User: The target is a DUF4296 domain-containing protein from Flavobacteriaceae.

Target sequence: MKLHYCYLVLLLLFSCNNKEEQSTELVNKEEQGGLITKEAVESLKYIDYILDAKAVRELSSWQKYNELEALVASVKEADLTFFKDNHEVLKTFMDDLKTTIPEAANTPAILARLKIVETSGYKLEDQLMLTQPKPKEVLAAIKEFLVSFSNLNLQINKKFEKESQNIQKP

Starting binder: VRRIRREKRRKKKKIQIKEMMFIINITSKPLKRLKEKLAKSDGSNGEDVEYLQMKARKVERLLFQAIKELIALI

In silico complex, binder last:
């Protein structure tokens, strides 16, 4: 419908609205000497752990984790808008992530990994709020955030791998 | 003191609205891309199709839940 076209036009206008100052929006200019492109993020070297099938089933009801996964996926597309001028939203998101953790995943090791996700998220936010963000520093902060999520997934997988030994049943 | 508490509650609700709008935004494009990938996958690798279907269902649920929560907030 026409309303959907208006949203698409608005998204394009956000990019055009900055003219030559697109670098402040971190849009599709990074490969041509600008800032962060999807291709730059895809070039980052790290081990990208995902949840195993058992962990996916056990945590399917953890709404905030599923939202975090979607946020990480958007960062992998070089969409950093969540981290720009949204500190109170980011803080609320991270607080809810920690407070809604399911009992099955509520271990000190997983909570520590959540703290690292939170801290790396704030570091990325800080880099994007600089007057002149440096592409290398922004990319390093992106990597830290992606790595923090990967390590959270690894820790969750380890938790449920231990339970898959079928040694517990209250 | 009451005025401050009401302002805090109103601000919290505005933050939640912004959060839901963001979730809607970051799920809409990936869902479209996942559905496009599924349309191209002829089942040549059943495991890949099952994974894509699972991801699409998860992202779709997130999108609909965020819309439902946004409607409840406004």

Reply: All structures and outcomes here come from prediction, not measurement, so real binding may differ.

User: What do Ile23→Met in the binder's first helix and Lys55→Met in its second do?

Reply: This mutant is expected to reduce affinity. Met23 rests against target Glu67 as isoleucine did, but Met55 gives up a salt bridge to target Glu69 and finds no steady partner, which may be the cost. The starting design remains the current lead.

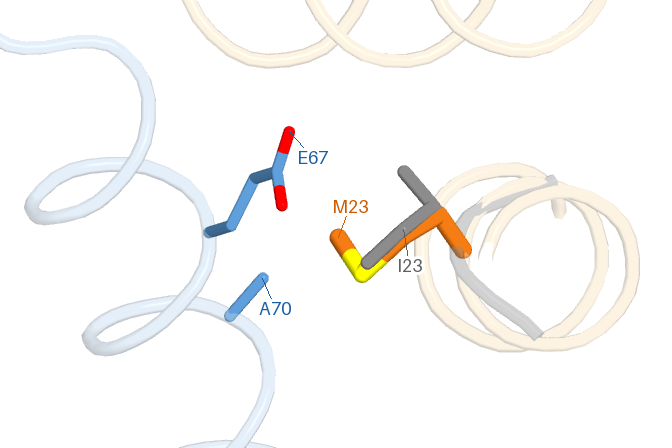
Ile23→Met near target Glu67 and Ala70, with the old side chain gray, the new one orange and target residues blue. Only one of the repeated predictions is pictured each time, with dashes for its possible hydrogen bonds; the description keeps to bonds found in a majority of the models.

User: What about Glu19→His, Phe22→Leu and Val59→Thr?

Reply: Together they are predicted to stabilize the complex greatly, and this becomes the current lead. In the first helix, Glu19 paired with target Lys64 but lay near the acidic Glu67 and Asp96. His19 instead hydrogen-bonds to Glu67 and packs against Phe82 and Val89, plausibly relieving repulsion. Leu22 keeps target Phe82 and Asn86, trading Thr81 for Val89. Position 59 has no steady contact either way. No single substitution can be credited.

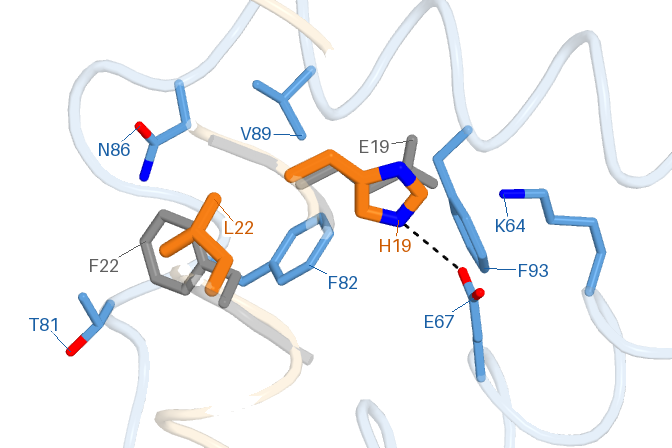
Glu19→His and Phe22→Leu with target Lys64, Glu67, Phe82, Asn86 and Val89.

User: And Ile15→Tyr, His19→Lys and Tyr51→Phe?

Reply: They are expected to hurt badly. Lys19 loses histidine's hydrogen bond and packing and brings a positive charge near target Lys64, a likely liability. Tyr15 exchanges target Glu88 for Thr92, position 51 still only grazes target Ile50, and the binder shifts.

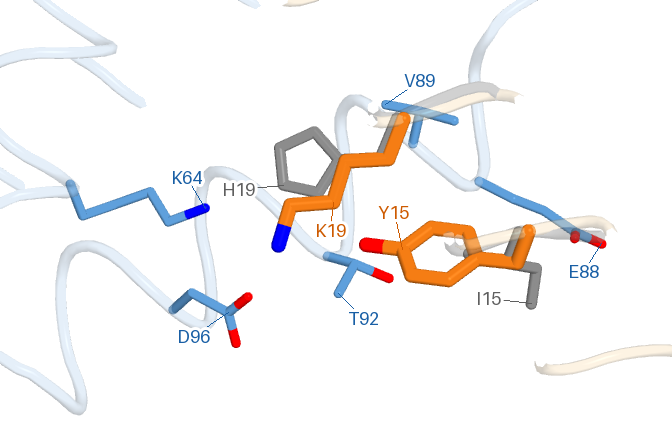
His19→Lys and Ile15→Tyr with target Lys64, Glu88, Val89 and Thr92.

User: How do Ile15→Val and His19→Pro fare?

Reply: A large drop in affinity is expected. The binder can no longer be placed reliably, so there are no new contacts to interpret. Proline lacks the backbone hydrogen that a helix needs, making it the likelier cause.

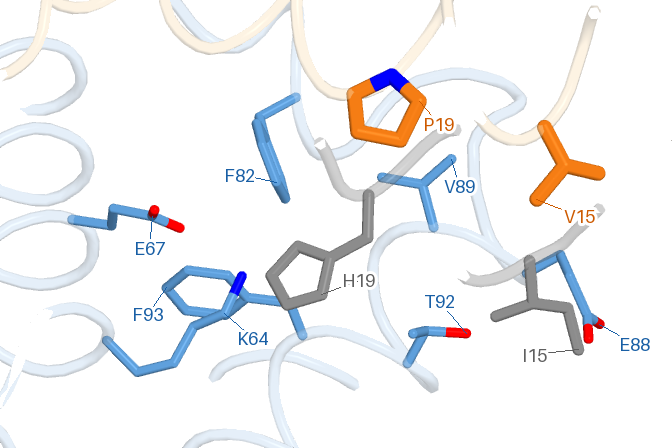
His19→Pro and Ile15→Val with target Glu67, Phe82, Glu88 and Val89.

User: What happens with His19→Arg, Leu62→Arg and Gln65→Leu?

Reply: The combination is predicted to destabilize the complex strongly. Arg19 forms a salt bridge with target Glu67, but approaches Lys64 and leaves Phe82. On the second helix, Arg62 gains a salt bridge to target Glu69, while Leu65 cannot keep glutamine's hydrogen bond to target Gln63. The binder shifts, suggesting that the long arginines fit poorly despite their new charge pairs.

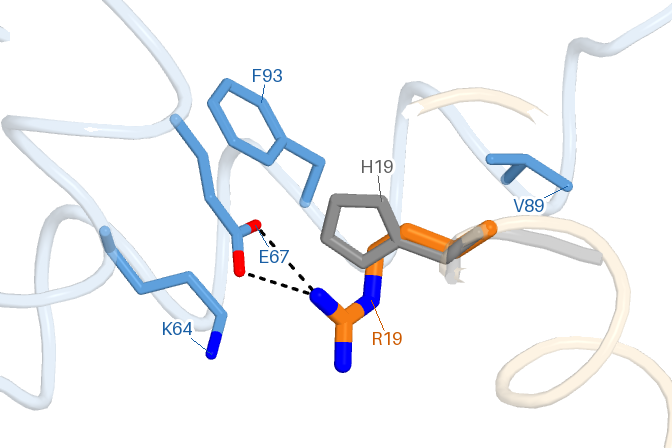
His19→Arg with target Lys64, Glu67, Val89 and Phe93.

User: What of Leu22→Tyr, Lys40→Asn and Gln65→Ser?

Reply: These are expected to hurt considerably. Tyr22 keeps target Phe82 and hydrogen-bonds to Asp85, but loses Asn86 and Val89, so the larger, polar ring may suit this spot less well. The binder's hydrogen bonds from Gln65 to target Gln63 and from Lys18 to target Asn86 also disappear. Position 40 makes no steady contact.

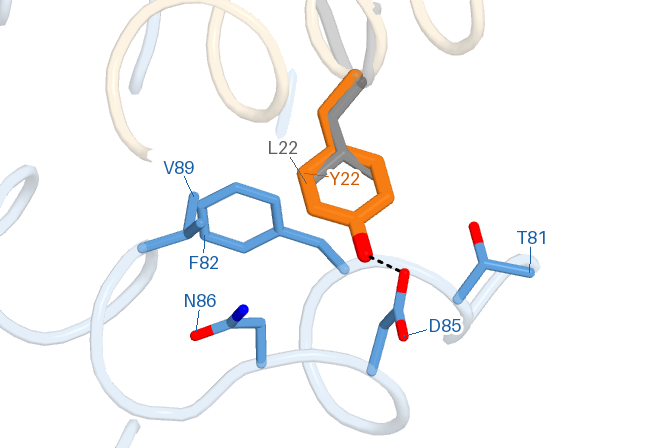
Leu22→Tyr with target Phe82, Asp85, Asn86 and Val89.

User: And Lys18→Phe, Thr27→Ser and Arg33→Lys, all in the first helix?

Reply: They are expected to reduce affinity sharply. Phe18 lies against target Asn86 and Val89 but cannot make lysine's hydrogen bond to Asn86. Lys33 preserves the salt bridge to target Glu77, though it nears target Lys38, and position 27 still just brushes Ala70. The binder's Leu22 and Lys58 each lose a packing contact, so the damage may be spread out.

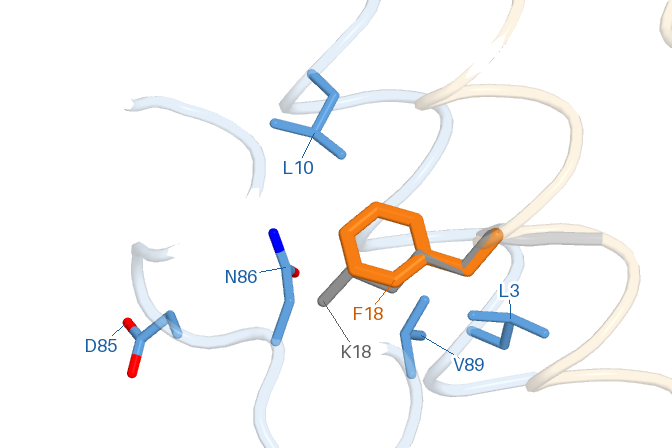
Lys18→Phe with target Asp85, Asn86 and Val89.

User: What do Asn25→Ser and Leu62→Phe do?

Reply: They are predicted to destabilize the complex markedly. Ser25 loses a faint touch on target Asp79 and Thr81. Phe62 adds target Ala70 to leucine's contacts with Asn66 and Glu67, but the binder moves and its Lys58 parts from target Asn66 and Glu69. The ring may be too bulky here.

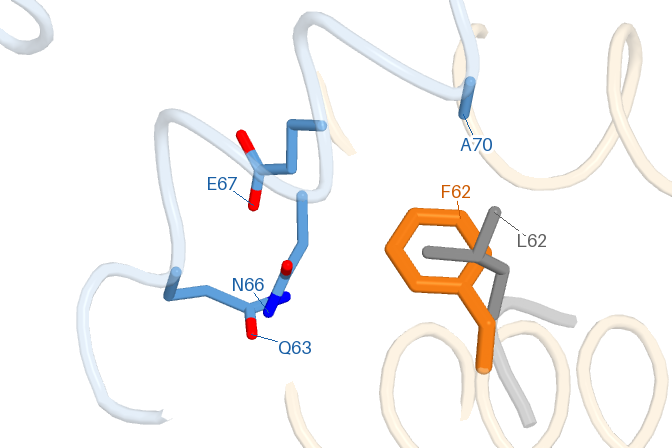
Leu62→Phe with target Asn66, Glu67 and Ala70.

User: How about Ile15→Val with Pro30→Glu?

Reply: This pair is expected to enhance affinity and becomes the current lead. Val15 keeps isoleucine's contacts with target Glu88 and Val89, and Glu30 only skims target Ala73. Elsewhere, binder Ile26 gains target Phe82 and the binder's own Glu69 hydrogen-bonds to target Gln63, though Leu22 loses target Val89. Removing a proline may let the first helix sit better, but that effect is not isolated.

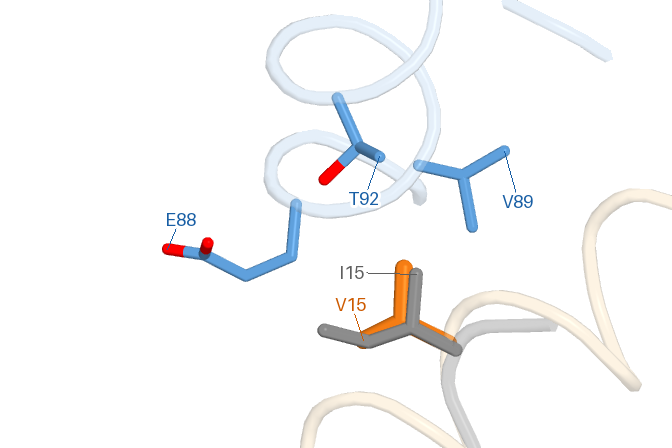
Ile15→Val with target Glu88, Val89 and Thr92.

User: What about Thr27→Ala and Ala66→Lys?

Reply: They are expected to hurt, although Lys66, on the second helix, makes a new salt bridge to target Glu67. It also comes near target Lys64, which may offset that gain. Ala27 loses a light touch on target Ala70, and binder Leu62 leaves target Asn66.

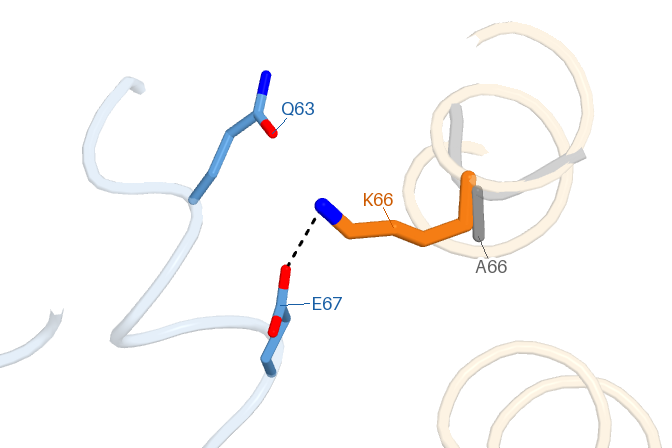
Ala66→Lys with target Gln63 and Glu67.

User: And Ala66→Lys paired with Ile23→Met?

Reply: Affinity is expected to stay about the same, so the current lead stands. Lys66 again sits near both target Glu67 and Lys64, and Met23 keeps isoleucine's contact with Glu67. The difference from the previous mutant could reflect keeping Thr27, adding Met23 or both.

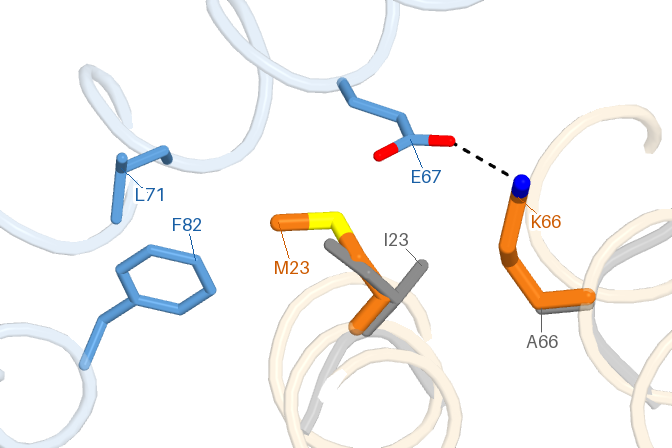
Ile23→Met and Ala66→Lys with target Glu67, Leu71 and Phe82.

User: What do Val15→Ser and Arg33→Glu do?

Reply: The complex is predicted to be greatly destabilized. Small, polar Ser15 scarcely reaches target Glu88 and Val89, where valine packed. Glu33 turns the salt bridge with target Glu77 into a meeting of two negative charges. Either change could contribute.

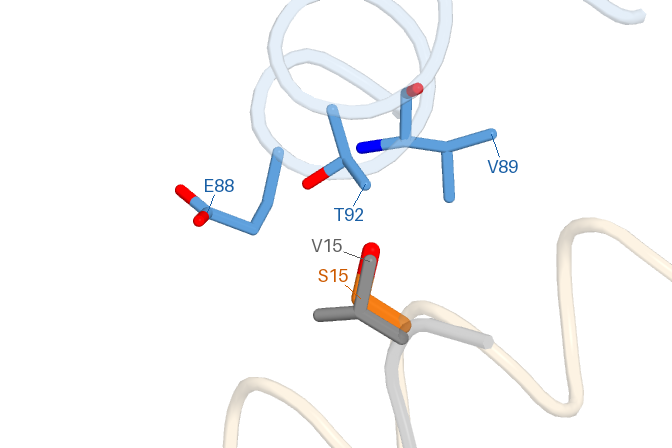
Val15→Ser with target Glu88, Val89 and Thr92.

User: How do Arg33→Lys and Lys58→Asn fare?

Reply: This mutant is expected to reduce affinity. Lys33 retains both packing and the salt bridge with target Glu77. The shorter, neutral Asn58 loses lysine's packing on target Asn66 and salt bridge to Glu69, which looks like the greater loss.

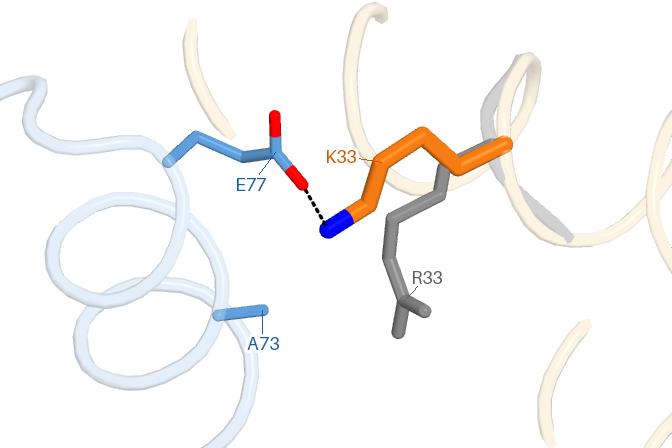
Arg33→Lys with target Ala73 and Glu77.

User: What of Ile23→Val and Ile26→Met?

Reply: They are expected to neither help nor hurt appreciably, and are not kept. Val23 still meets target Glu67, while Met26 holds target Ser74 and Phe82 and swaps Ala70 for Leu71. Both positions seem to tolerate some variation in nonpolar shape.

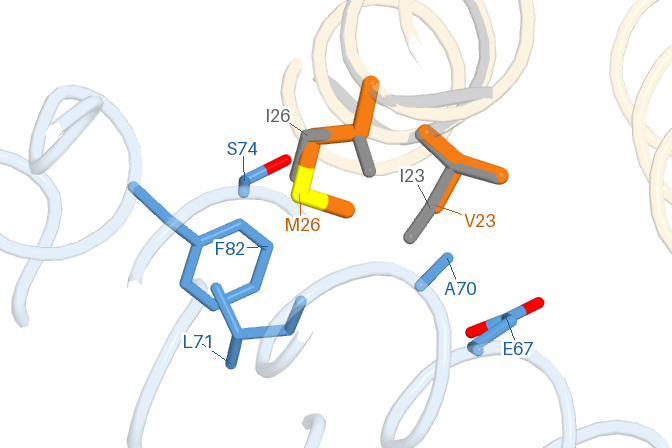
Ile26→Met and Ile23→Val with target Glu67, Ala70, Leu71, Ser74 and Phe82.

User: What happens with Ile23→Met and Lys55→Met on the current lead?

Reply: Here they are expected to help, and the mutant becomes the current lead. Met23 stays against target Glu67. Met55 again forfeits the salt bridge to target Glu69, but now packs against that residue, which it did not do in the starting design. Binder Glu30 also settles onto target Ala73, while Lys18 loses its hydrogen bond to target Asn86. The intervening substitutions may have changed how the helices sit, reversing this pair's effect.

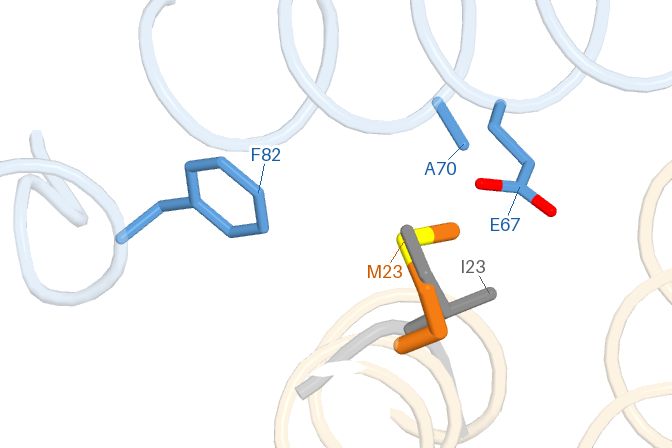
Ile23→Met with target Glu67, Ala70 and Phe82.

User: And Ile26→Met with Lys58→Glu?

Reply: A steep reduction in affinity is expected. Met26 loses target Ala70, and Glu58 loses both target Asn66 and Glu69. Since Met26 was tolerated in an earlier mutant, the likelier cause is replacing a positive charge with a negative one beside an acidic surface.

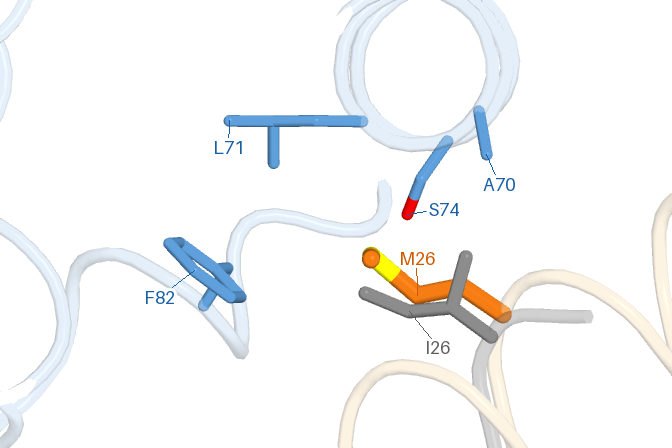
Ile26→Met with target Ala70, Leu71, Ser74 and Phe82.

User: What about Glu30→Arg and Gln65→Leu?

Reply: Stability is predicted to be essentially unchanged, so neither is adopted. Arg30 lies against target Ala73 as glutamate did, suggesting that charge matters little there. Position 65 barely reaches target Gln63 with either side chain.

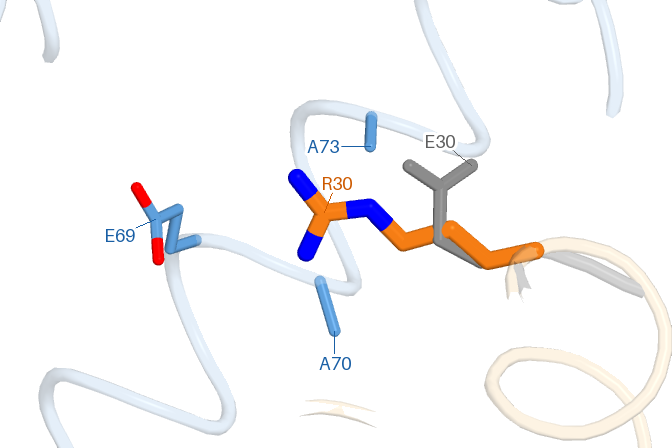
Glu30→Arg with target Glu69, Ala70 and Ala73.

User: Which design is best overall, and what does this target want?

Reply: The best carries Ile15→Val, Glu19→His, Phe22→Leu, Ile23→Met, Pro30→Glu, Lys55→Met and Val59→Thr. It is predicted to form a far more stable complex than the starting design, with a confidently modelled interface.

Final binder: VRRIRREKRRKKKKVQIKHMMLMINITSKELKRLKEKLAKSDGSNGEDVEYLQMMARKTERLLFQAIKELIALI

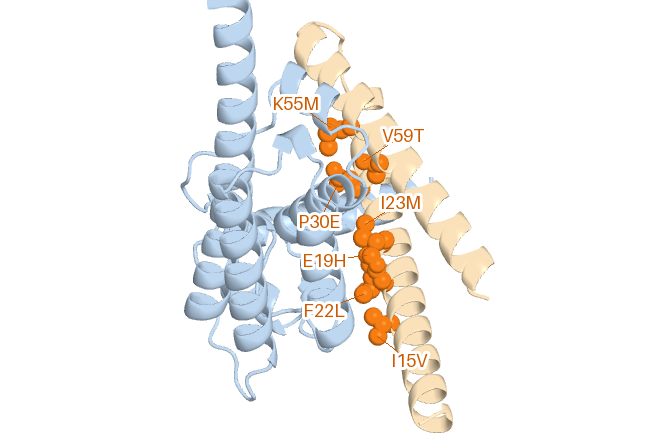
The final complex, with the target pale blue, the binder pale orange and side chains that differ from the start as orange spheres.

The predictions favor a mostly nonpolar face on the binder's first helix: Val15 against target Glu88 and Val89, Leu22 against Phe82 and Asn86, Met23 against Glu67, and Ile26 against Ala70, Leu71, Ser74 and Phe82. At binder position 19 they favor histidine, which can hydrogen-bond to target Glu67 while packing against Phe82 and Val89, with binder Lys18 alongside on Val89.

Positive side chains suit the target's acidic residues at particular places: binder Lys29 with Asp79, Arg33 with Glu77, and Lys58 with Glu69. On the second helix, binder Leu62 covers target Asn66 and Glu67, and methionine is favored at 55 where it can pack against target Glu69.

Although these substitutions were never tried alone, the predictions argue against acids at binder positions 33 and 58, proline in the contacting helix, serine at 15, lysine or arginine at 19 near target Lys64, and bulky replacements at 15, 18, 22 and 62. An added salt bridge is not enough to favor a design, especially if the surrounding packing suffers.